The target is a MafI family immunity protein from Salmonella.

Target sequence: MDAHILEACTEEVKHILFEEYHFKSIEELWERSLDEEFLAELYQQFKFITEKYGVNGDELDSILDTL

Starting antibody Fv, with heavy (HC) and light (LC) chains each numbered sequentially: VH: QVQLQQSGAEVKKPGSSVKVSCKASGGTFSRGGMSWVRQAPGQGLEWMGGIFRLIGRTNYAQKFQGRVTITADESTSTAYMELSSLRSEDTAVYYCAQRDRGSQALAYWGKGTLVTVSS VL: SYVLTQPPSASGTPGQRVAISCSGSNSDLREFFIHWYQQLPGAAPKLLIYSNNKRPSGVPDRFSGSNSGTSASLAISRLQSEDEADYYCAAFRVFRFTYVFGGGTKVTVL

Structure prediction before any mutation:
């Protein structure tokens, strides 16, 4: 994956999490994401990002894990 | 009360495969999915993989990637773990455990299935 | 992959407090929620503590857990002979969908 694509995708993911969902910290996100129903919703919200950037599921998982 | 009933003990030769079943009963079937954990004699617990049903994913520990397949049949409330290319170090008790989808803890455990790999 | 380290053994006399540590490969547990499992001799493991410090229904309040962000701990207060077992910490990594278990701690009641 192109480094510019990875960076742009990561910034859009951060925007959704911290600007739209209003998480105040990465620790809050981790705790909320233990709930599998929320986690499933979260991955649905990111479907448009994976399509927009051509990012596969493993790449999305890596982005979420490195936040 | 959820009960997990595992298939019986097996003796296998090196190079073969084993498929262990785990049936959930008690009138309740968790949508969180089943995980598999093994324990070699005198050794600790080792997570092999699990199903994350609401997300539609099955994930495996790196050590077992390529040798393990975990599946489920919802119509029979039964999960399966198949381990291929067996070696003597695969001799272990294989547990299924039902994952709590709110905490991801392994909340309910089967009694284990002994798989012995010997020539 | 990520490794959780526990002391191989711990001991105490009845009535004492025993604590078991659980530390990660890089001494960083901030992204993990630690679960603890008790395994009595010959038995399947049983969930004892989940999400760092929460007790399932039916687990006595003499069992408690914590996660400082650099180390996790299980404490057994008012130690009893039936507490003689192996204890495992485990971590779930939410965006990797993986568990890892610690090596286990054998608790002996003297």
């Amino acid at each position: 994956m192109d480094a510019h694509i990875l960076e742009a995708c990561t910034e859009e993911v951060k925007h959704i999490l911290f600007e739209e969902y209003h998480f105040k910290s990465i620790e809050e996100l981790w705790e909320r994401s233990l709930d599998e129903e929320f986690l499933a919703e979260l991955y649905q919200q990111f479907k448009f990002i994976t399509e927009k950037y051509g990012v596969n599921g493993d790449e999305l998982d890596s982005i979420l894990d490195t936040l | 009360q959820v009960q997990l009933q595992q298939s019986g003990a097996e003796v296998k030769k090196p190079g073969s495969s084993v498929k262990v079943s785990c049936k959930a009963s008690g009138g309740t079937f968790s949508r969180g999915g089943m995980s598999w954990v093994r324990q070699a004699p005198g050794q600790g617990l080792e997570w092999m993989g699990g199903i994350f049903r609401l997300i539609g994913r099955t994930n495996y520990a790196q050590k077992f990637q390529g040798r393990v397949t975990i599946t489920a049949d919802e119509s029979t409330s039964t999960a399966y773990m198949e381990l291929s290319s067996l070696r003597s170090e695969d001799t272990a008790v294989y547990y299924c455990a039902q994952r709590d989808r709110g905490s991801q803890a392994l909340a309910y455990w089967g009694k284990g299935t002994l798989v012995t790999v010997s020539s | 992959s990520y490794v959780l380290t526990q002391p191989p053994s711990a001991s105490g006399t009845p009535g004492q407090r025993v604590a078991i540590s659980c530390s990660g490969s890089n001494s960083d547990l901030r992204e993990f929620f630690i679960h603890w499992y008790q395994q009595l001799p010959g038995a399947a493991p049983k969930l004892l503590i989940y999400s760092n410090n929460k007790r399932p229904s039916g687990v006595p309040d003499r069992f408690s857990g914590s996660n400082s962000g650099t180390s996790a701990s299980l404490a057994i207060s008012r130690l009893q002979s039936e507490d003689e077992a192996d204890y495992y910490c485990a971590a779930f990594r939410v965006f990797r969908f993986t568990y890892v278990f610690g090596g286990g701690t054998k608790v002996t009641v003297l």

All structures and binding outcomes here are computational estimates, and none has been measured.

Step 1. What consequence would you predict for target engagement from HC R99Y with LC S51R/R93K?

Result: Probably far weaker engagement. In the starting design, HC Arg99 forms a salt bridge with target Glu36, LC Arg93 forms one with target Asp65, and LC Ser51 grazes target Leu34. The variant has no reliable modelled placement, so no single replacement can be blamed.

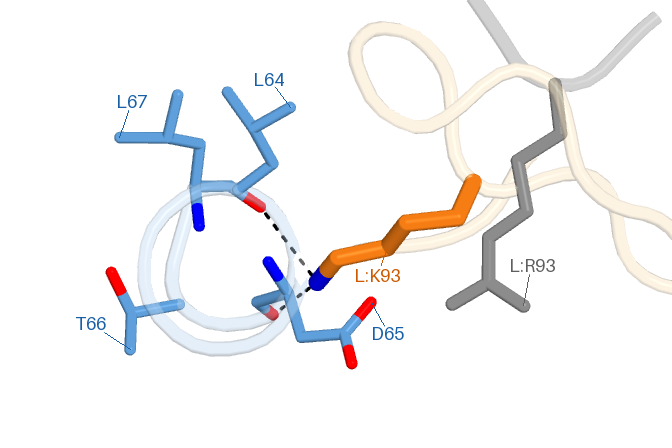
LC R93K near target Leu64 and Asp65, with the old side chain gray, the new one orange and target residues blue. Dashes in these pictures mark polar contacts in a single prediction; only those that persist from model to model count as bonds in the text.

Step 2. Might the HC F52L/R57S/R99S variant be expected to bind more poorly?

Result: Yes, much poorer binding is expected, and its position on the target is uncertain. HC Phe52 only brushes target Glu36, but HC Arg57 and Arg99 pair with target Asp61 and Glu36. Serine is short and uncharged, so losing both salt bridges is a plausible cause.

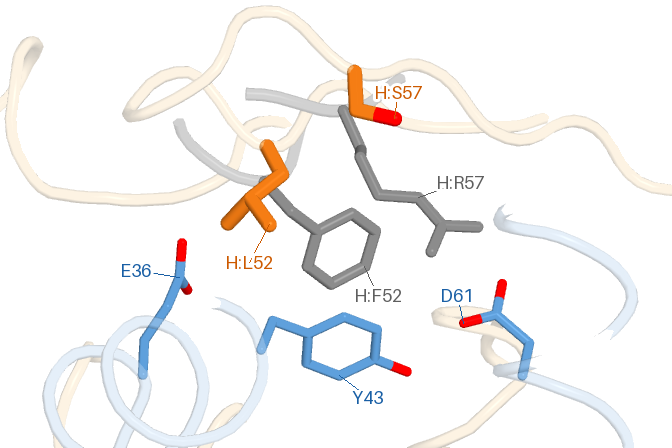
HC F52L/R57S laid onto the earlier pose, near target Glu36, Tyr43 and Asp61.

Step 3. How is the thermodynamic favourability of binding affected by HC R101D?

Result: It is predicted to go down. HC Arg101, in CDR-H3, makes a backbone-to-backbone hydrogen bond with target Glu36 and a salt bridge with Glu37. Aspartate loses both and sets a negative charge beside Glu36, which likely repels it. The binder shifts, and HC Arg57 loses its bridge to target Asp61.

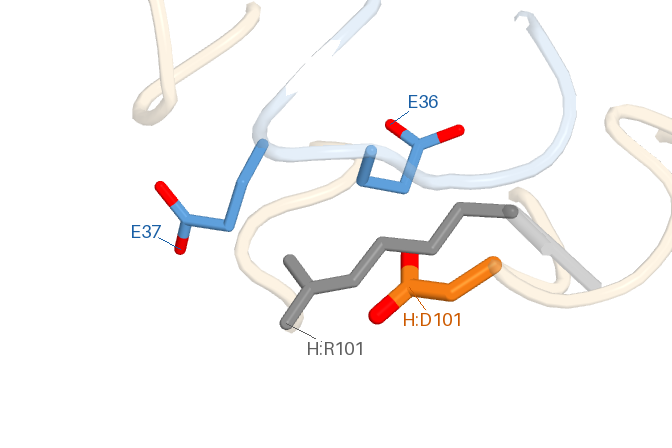
HC R101D beside target Glu36 and Glu37.

Step 4. What would HC G102E/Q104S with LC R93A do to target engagement?

Result: Probably weaken it. HC Gln104 lies against target Leu34 and hydrogen-bonds to its backbone and to Glu36, whereas serine hardly reaches Leu34. LC Ala93 gives up the bridge to target Asp65, and HC Glu102, like the glycine before it, makes little contact. The starting design remains the best design so far.

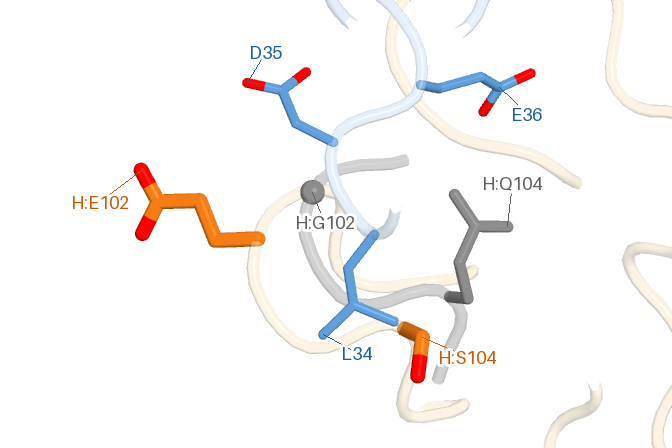
HC G102E/Q104S near target Leu34, Asp35 and Glu36.

Step 5. Should HC R99D/Q104T with LC F95W be expected to bind more poorly?

Result: Yes, far more poorly, with no dependable placement in the model. LC Phe95, in CDR-L3, normally nestles among target Leu29, Leu39, Leu42, Tyr43 and Leu64, where tryptophan may be too bulky. The variant also swaps the positive partner of target Glu36 for an acid and shortens HC Gln104, so the causes cannot be separated.

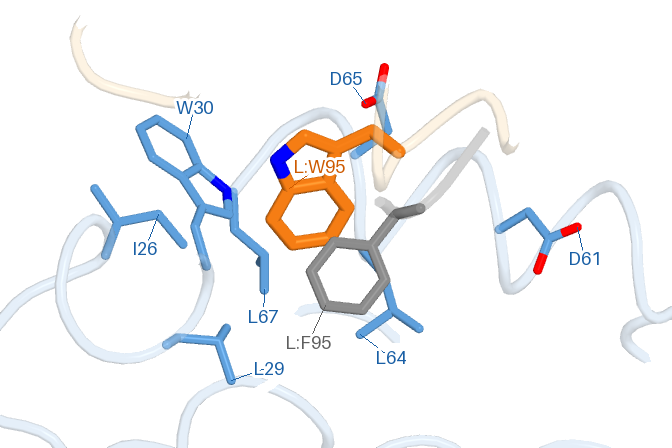
LC F95W laid onto the earlier pose, near target Leu29, Trp30 and Leu64.

Step 6. How does HC G102N affect the favourability of binding?

Result: It goes down in the prediction. Glycine and asparagine both merely skim target Leu34. Elsewhere, some packing is gained, but the salt bridges from HC Arg57 to target Asp61 and HC Arg101 to target Glu37 disappear, suggesting an indirect effect.

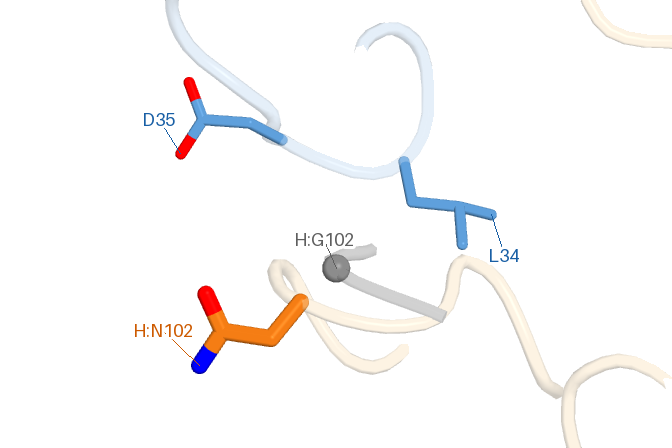
HC G102N near target Leu34 and Asp35.

Step 7. What do you predict for engagement after HC F52D/G102R with LC F97E?

Result: Probably much weaker engagement, with no trustworthy bound structure. LC Phe97 rests on target Leu39 and Tyr43, a hydrophobic surface that should suit glutamate poorly. HC Asp52 could also repel target Glu36, while the part played by HC Arg102 is unknown.

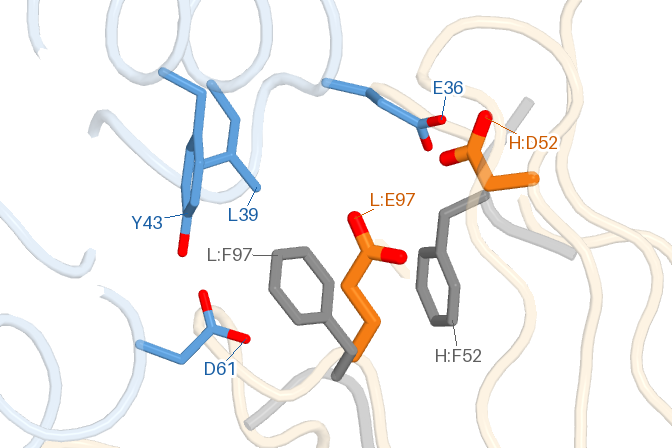
LC F97E and HC F52D laid onto the earlier pose, near target Glu36, Leu39 and Tyr43.

Step 8. Might HC T28S be expected to impair binding?

Result: No; binding should be similar. Neither threonine nor serine at this CDR-H1 position keeps contact with the target, and the starting design is retained.

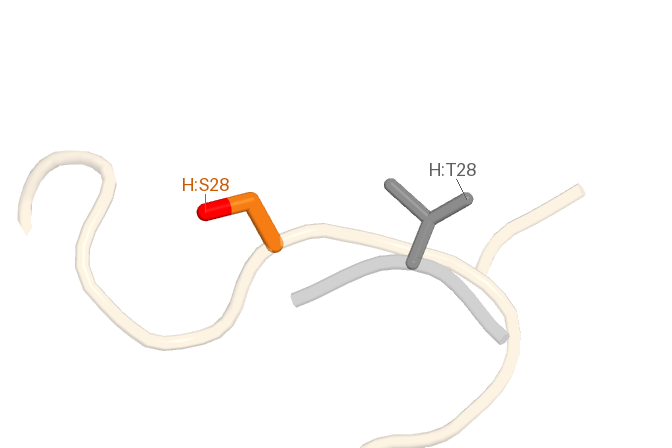
HC T28S, with no target residue close enough to draw.

Step 9. How is the favourability of binding affected by HC F52L with LC E31K/F33Y?

Result: It is predicted to go up, and this becomes the best design so far. In CDR-L1, Glu31 sits near the like charge of target Asp65; lysine removes that pairing and hydrogen-bonds to the Asp65 backbone, still touching target Trp30. LC Tyr33 keeps phenylalanine's packing on target Trp30 and Leu34 while adding hydrogen bonds to target Glu31. HC Leu52 now packs against target Glu36. Any of the three may contribute, and the gain comes despite HC Arg99 losing its bridge to Glu36.

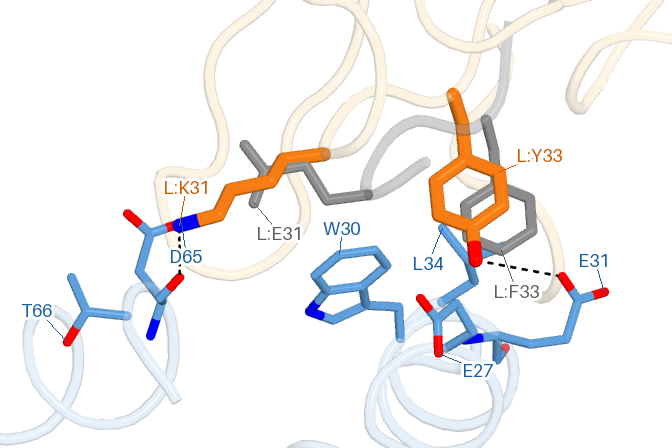
LC E31K/F33Y near target Trp30, Glu31, Leu34 and Asp65.

Step 10. What would you predict for engagement from HC L52P with LC F97Y?

Result: Probably far weaker than for the step 9 design, which stays. LC Tyr97 hydrogen-bonds to the backbone of target Ser33 and Leu34 but loses phenylalanine's contact with Tyr43. HC Pro52 scarcely meets target Glu36, and nearby HC Leu54 loses its backbone bond to that residue. Proline may distort CDR-H2, and the new polar contacts evidently do not compensate.

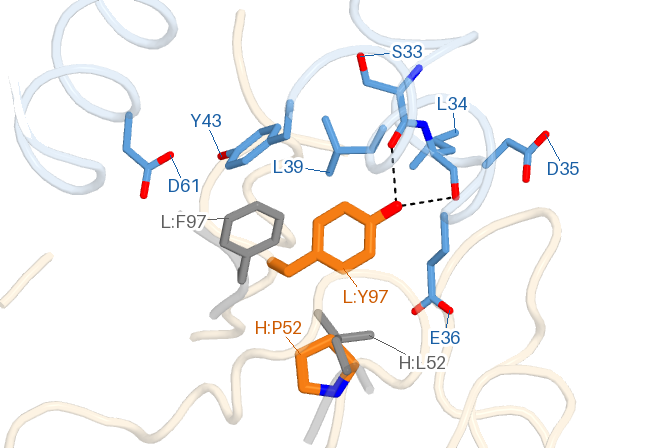
LC F97Y and HC L52P near target Leu34, Glu36, Leu39 and Tyr43.

Step 11. Might HC G102N, now made on the step 9 design, be expected to bind more poorly?

Result: No; it should bind better, and it is carried forward. Asparagine, like glycine, only brushes target Leu34 and Asp35. HC Arg57 gains packing and a backbone hydrogen bond at target Gly57, and LC Val94 reaches target Trp30, while some CDR-H2 contacts with Glu36 and Glu37 fade. The contrast with step 6 suggests an indirect effect that depends on the surrounding sequence.

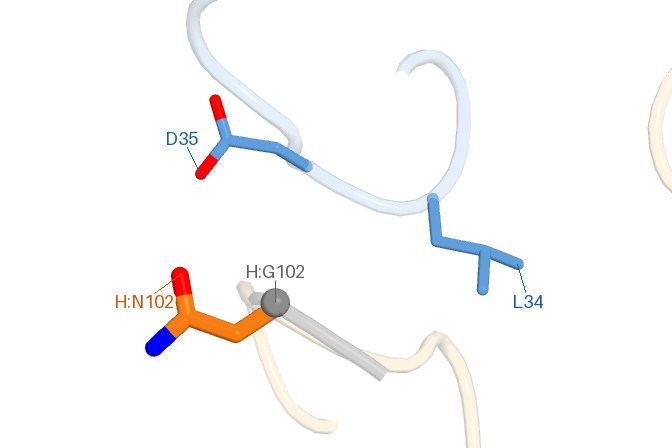
HC G102N beside target Leu34 and Asp35.

Step 12. How does HC R101K with LC R96P affect the favourability of binding?

Result: It is computed to go down. HC Lys101 preserves arginine's backbone bond to target Glu36 and bridge to Glu37, though not its packing on Glu36. LC Pro96 still touches target Asp65 but cannot replace arginine's salt bridge there. That lost charge pair is a plausible, though unisolated, cause.

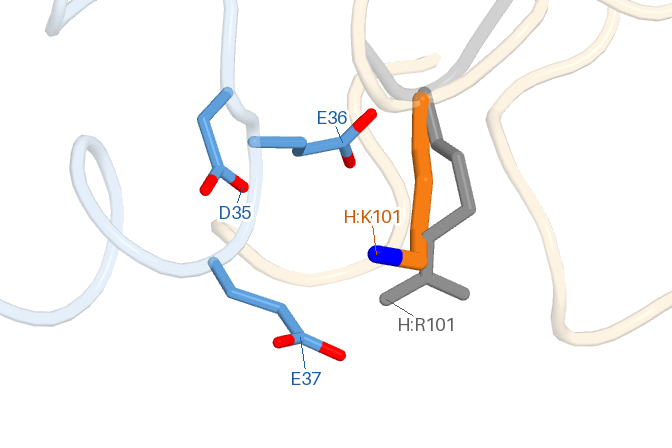
HC R101K beside target Asp35, Glu36 and Glu37.

Step 13. What is the likely consequence of HC G33A/L54F for engagement?

Result: Probably little change, so the step 11 design stays. HC Ala33 loses glycine's marginal contact with target Glu36. HC Phe54 lies against Glu36 as leucine does but misses target Ala40, so the larger ring brings no evident benefit.

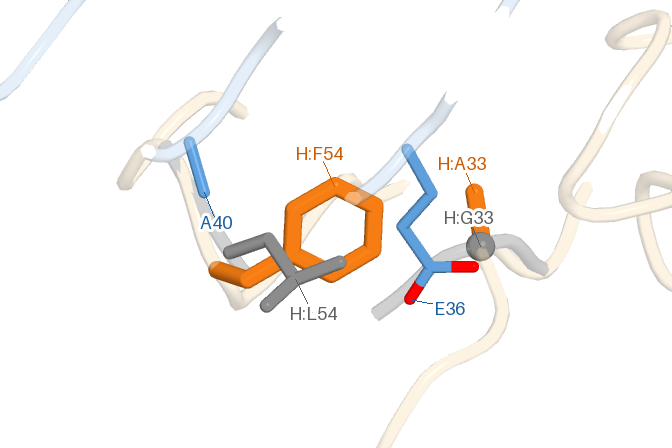
HC G33A/L54F near target Glu36 and Ala40.

Step 14. Might the HC G56D/R99S variant be expected to bind more poorly?

Result: No; it should bind better, and it becomes the best design so far. HC Arg99 by now only grazes target Glu36, so serine costs no salt bridge, unlike in step 2. Neither HC Ser99 nor HC position 56, before or after replacement, holds a steady target contact. The contacts do not explain the gain.

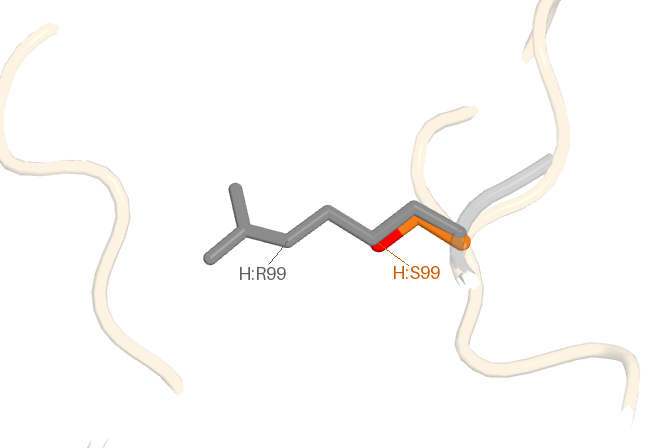
HC R99S, with no target residue close enough to draw.

Step 15. How is the favourability of binding affected by HC T28S in this new background?

Result: It is predicted to be essentially unaffected. As in step 8, neither side chain engages the target, and threonine is kept.

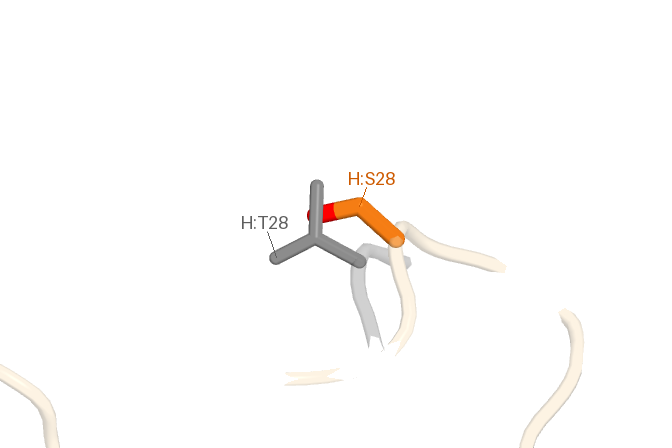
HC T28S, with no target residue near enough to show.

Step 16. What do you predict for engagement after HC S103A with LC R93K/F95W?

Result: Probably far weaker engagement. LC Phe95 contacts target Leu29, Trp30, Ser33, Leu42, Tyr43, Leu64 and Asp65; tryptophan retains only Trp30 and Leu64, suggesting that it fits the pocket badly. LC Lys93 bridges to target Asp61 in place of Asp65, and HC position 103 remains marginal. Both variants containing LC Trp95 fare badly, though each carries other replacements.

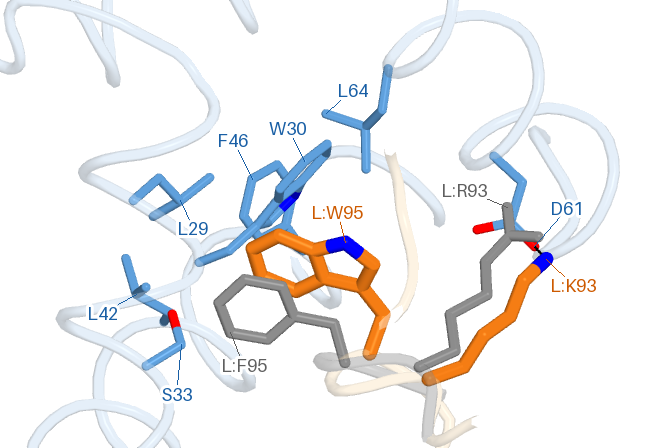
LC R93K/F95W near target Leu29, Trp30, Asp61 and Leu64, with the old binder laid onto the new pose.

Step 17. Would HC G32P with LC R96F be expected to bind more poorly?

Result: Yes, much poorer binding is expected. LC Phe96 trades arginine's salt bridge with target Asp65 for packing on Gly57 and Asp58, and HC Arg57 loses its hold on target Gly57 and Asp61. HC Pro32 drops a faint contact with target Glu36. As in step 12, removing LC Arg96 accompanies a decline, although a new proline could also contribute.

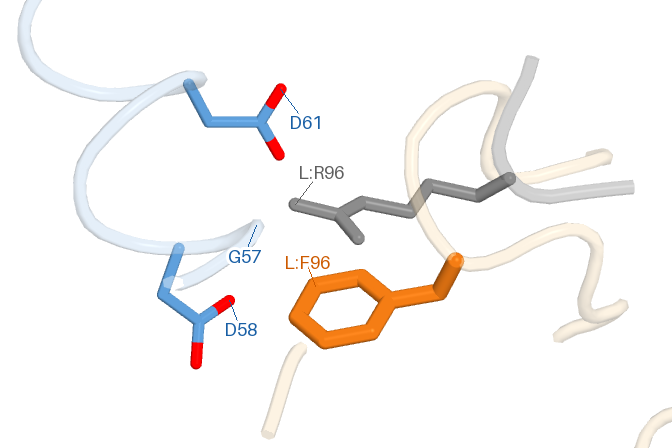
LC R96F near target Gly57, Asp58 and Asp61, with the old binder laid onto the new pose.

The best design overall comes from step 14 and carries HC F52L/G56D/R99S/G102N with LC E31K/F33Y. It has a confidently modelled interface and is predicted to bind far better than the starting design.

Final sequence: VH: QVQLQQSGAEVKKPGSSVKVSCKASGGTFSRGGMSWVRQAPGQGLEWMGGILRLIDRTNYAQKFQGRVTITADESTSTAYMELSSLRSEDTAVYYCAQSDRNSQALAYWGKGTLVTVSS VL: SYVLTQPPSASGTPGQRVAISCSGSNSDLRKFYIHWYQQLPGAAPKLLIYSNNKRPSGVPDRFSGSNSGTSASLAISRLQSEDEADYYCAAFRVFRFTYVFGGGTKVTVL

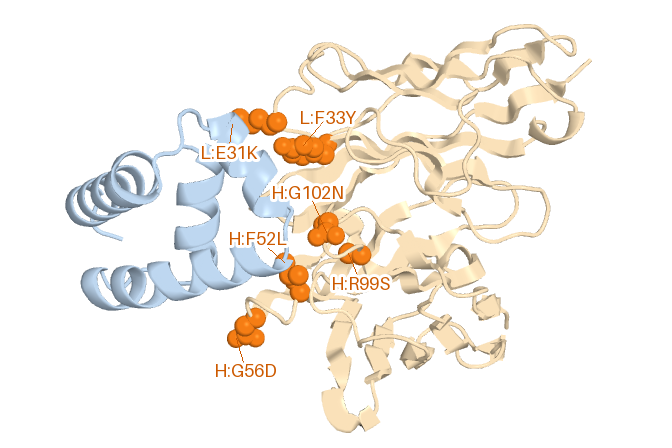
The final complex, with the target pale blue, the binder pale orange and side chains that differ from the start as orange spheres.

For this target, the predictions favor a hydrophobic centre flanked by positive charges. LC Phe95 fills the pocket around target Leu29, Leu42, Tyr43 and Leu64, while LC Phe97 and HC Ile55 cover target Leu39 and Tyr43. Target Trp30 and Leu34 suit an aromatic partner, and LC Tyr33 adds hydrogen bonds to target Glu31. Arginines meet the target's acids: HC Arg57 at Asp61, HC Arg101 at Glu36, and LC Arg93 and Arg96 at Asp65. Lysine appears to suit LC position 31, whereas HC Arg99 is dispensable once its salt bridge has gone.

The predictions disfavor acids facing target Glu36 or Asp65, uncharged replacements for the bridging arginines, a larger ring at LC position 95 and more polar side chains at LC position 97. Most of these lessons come from combined replacements and remain inferences, and HC G102N shows that the same change can help or hurt depending on its background.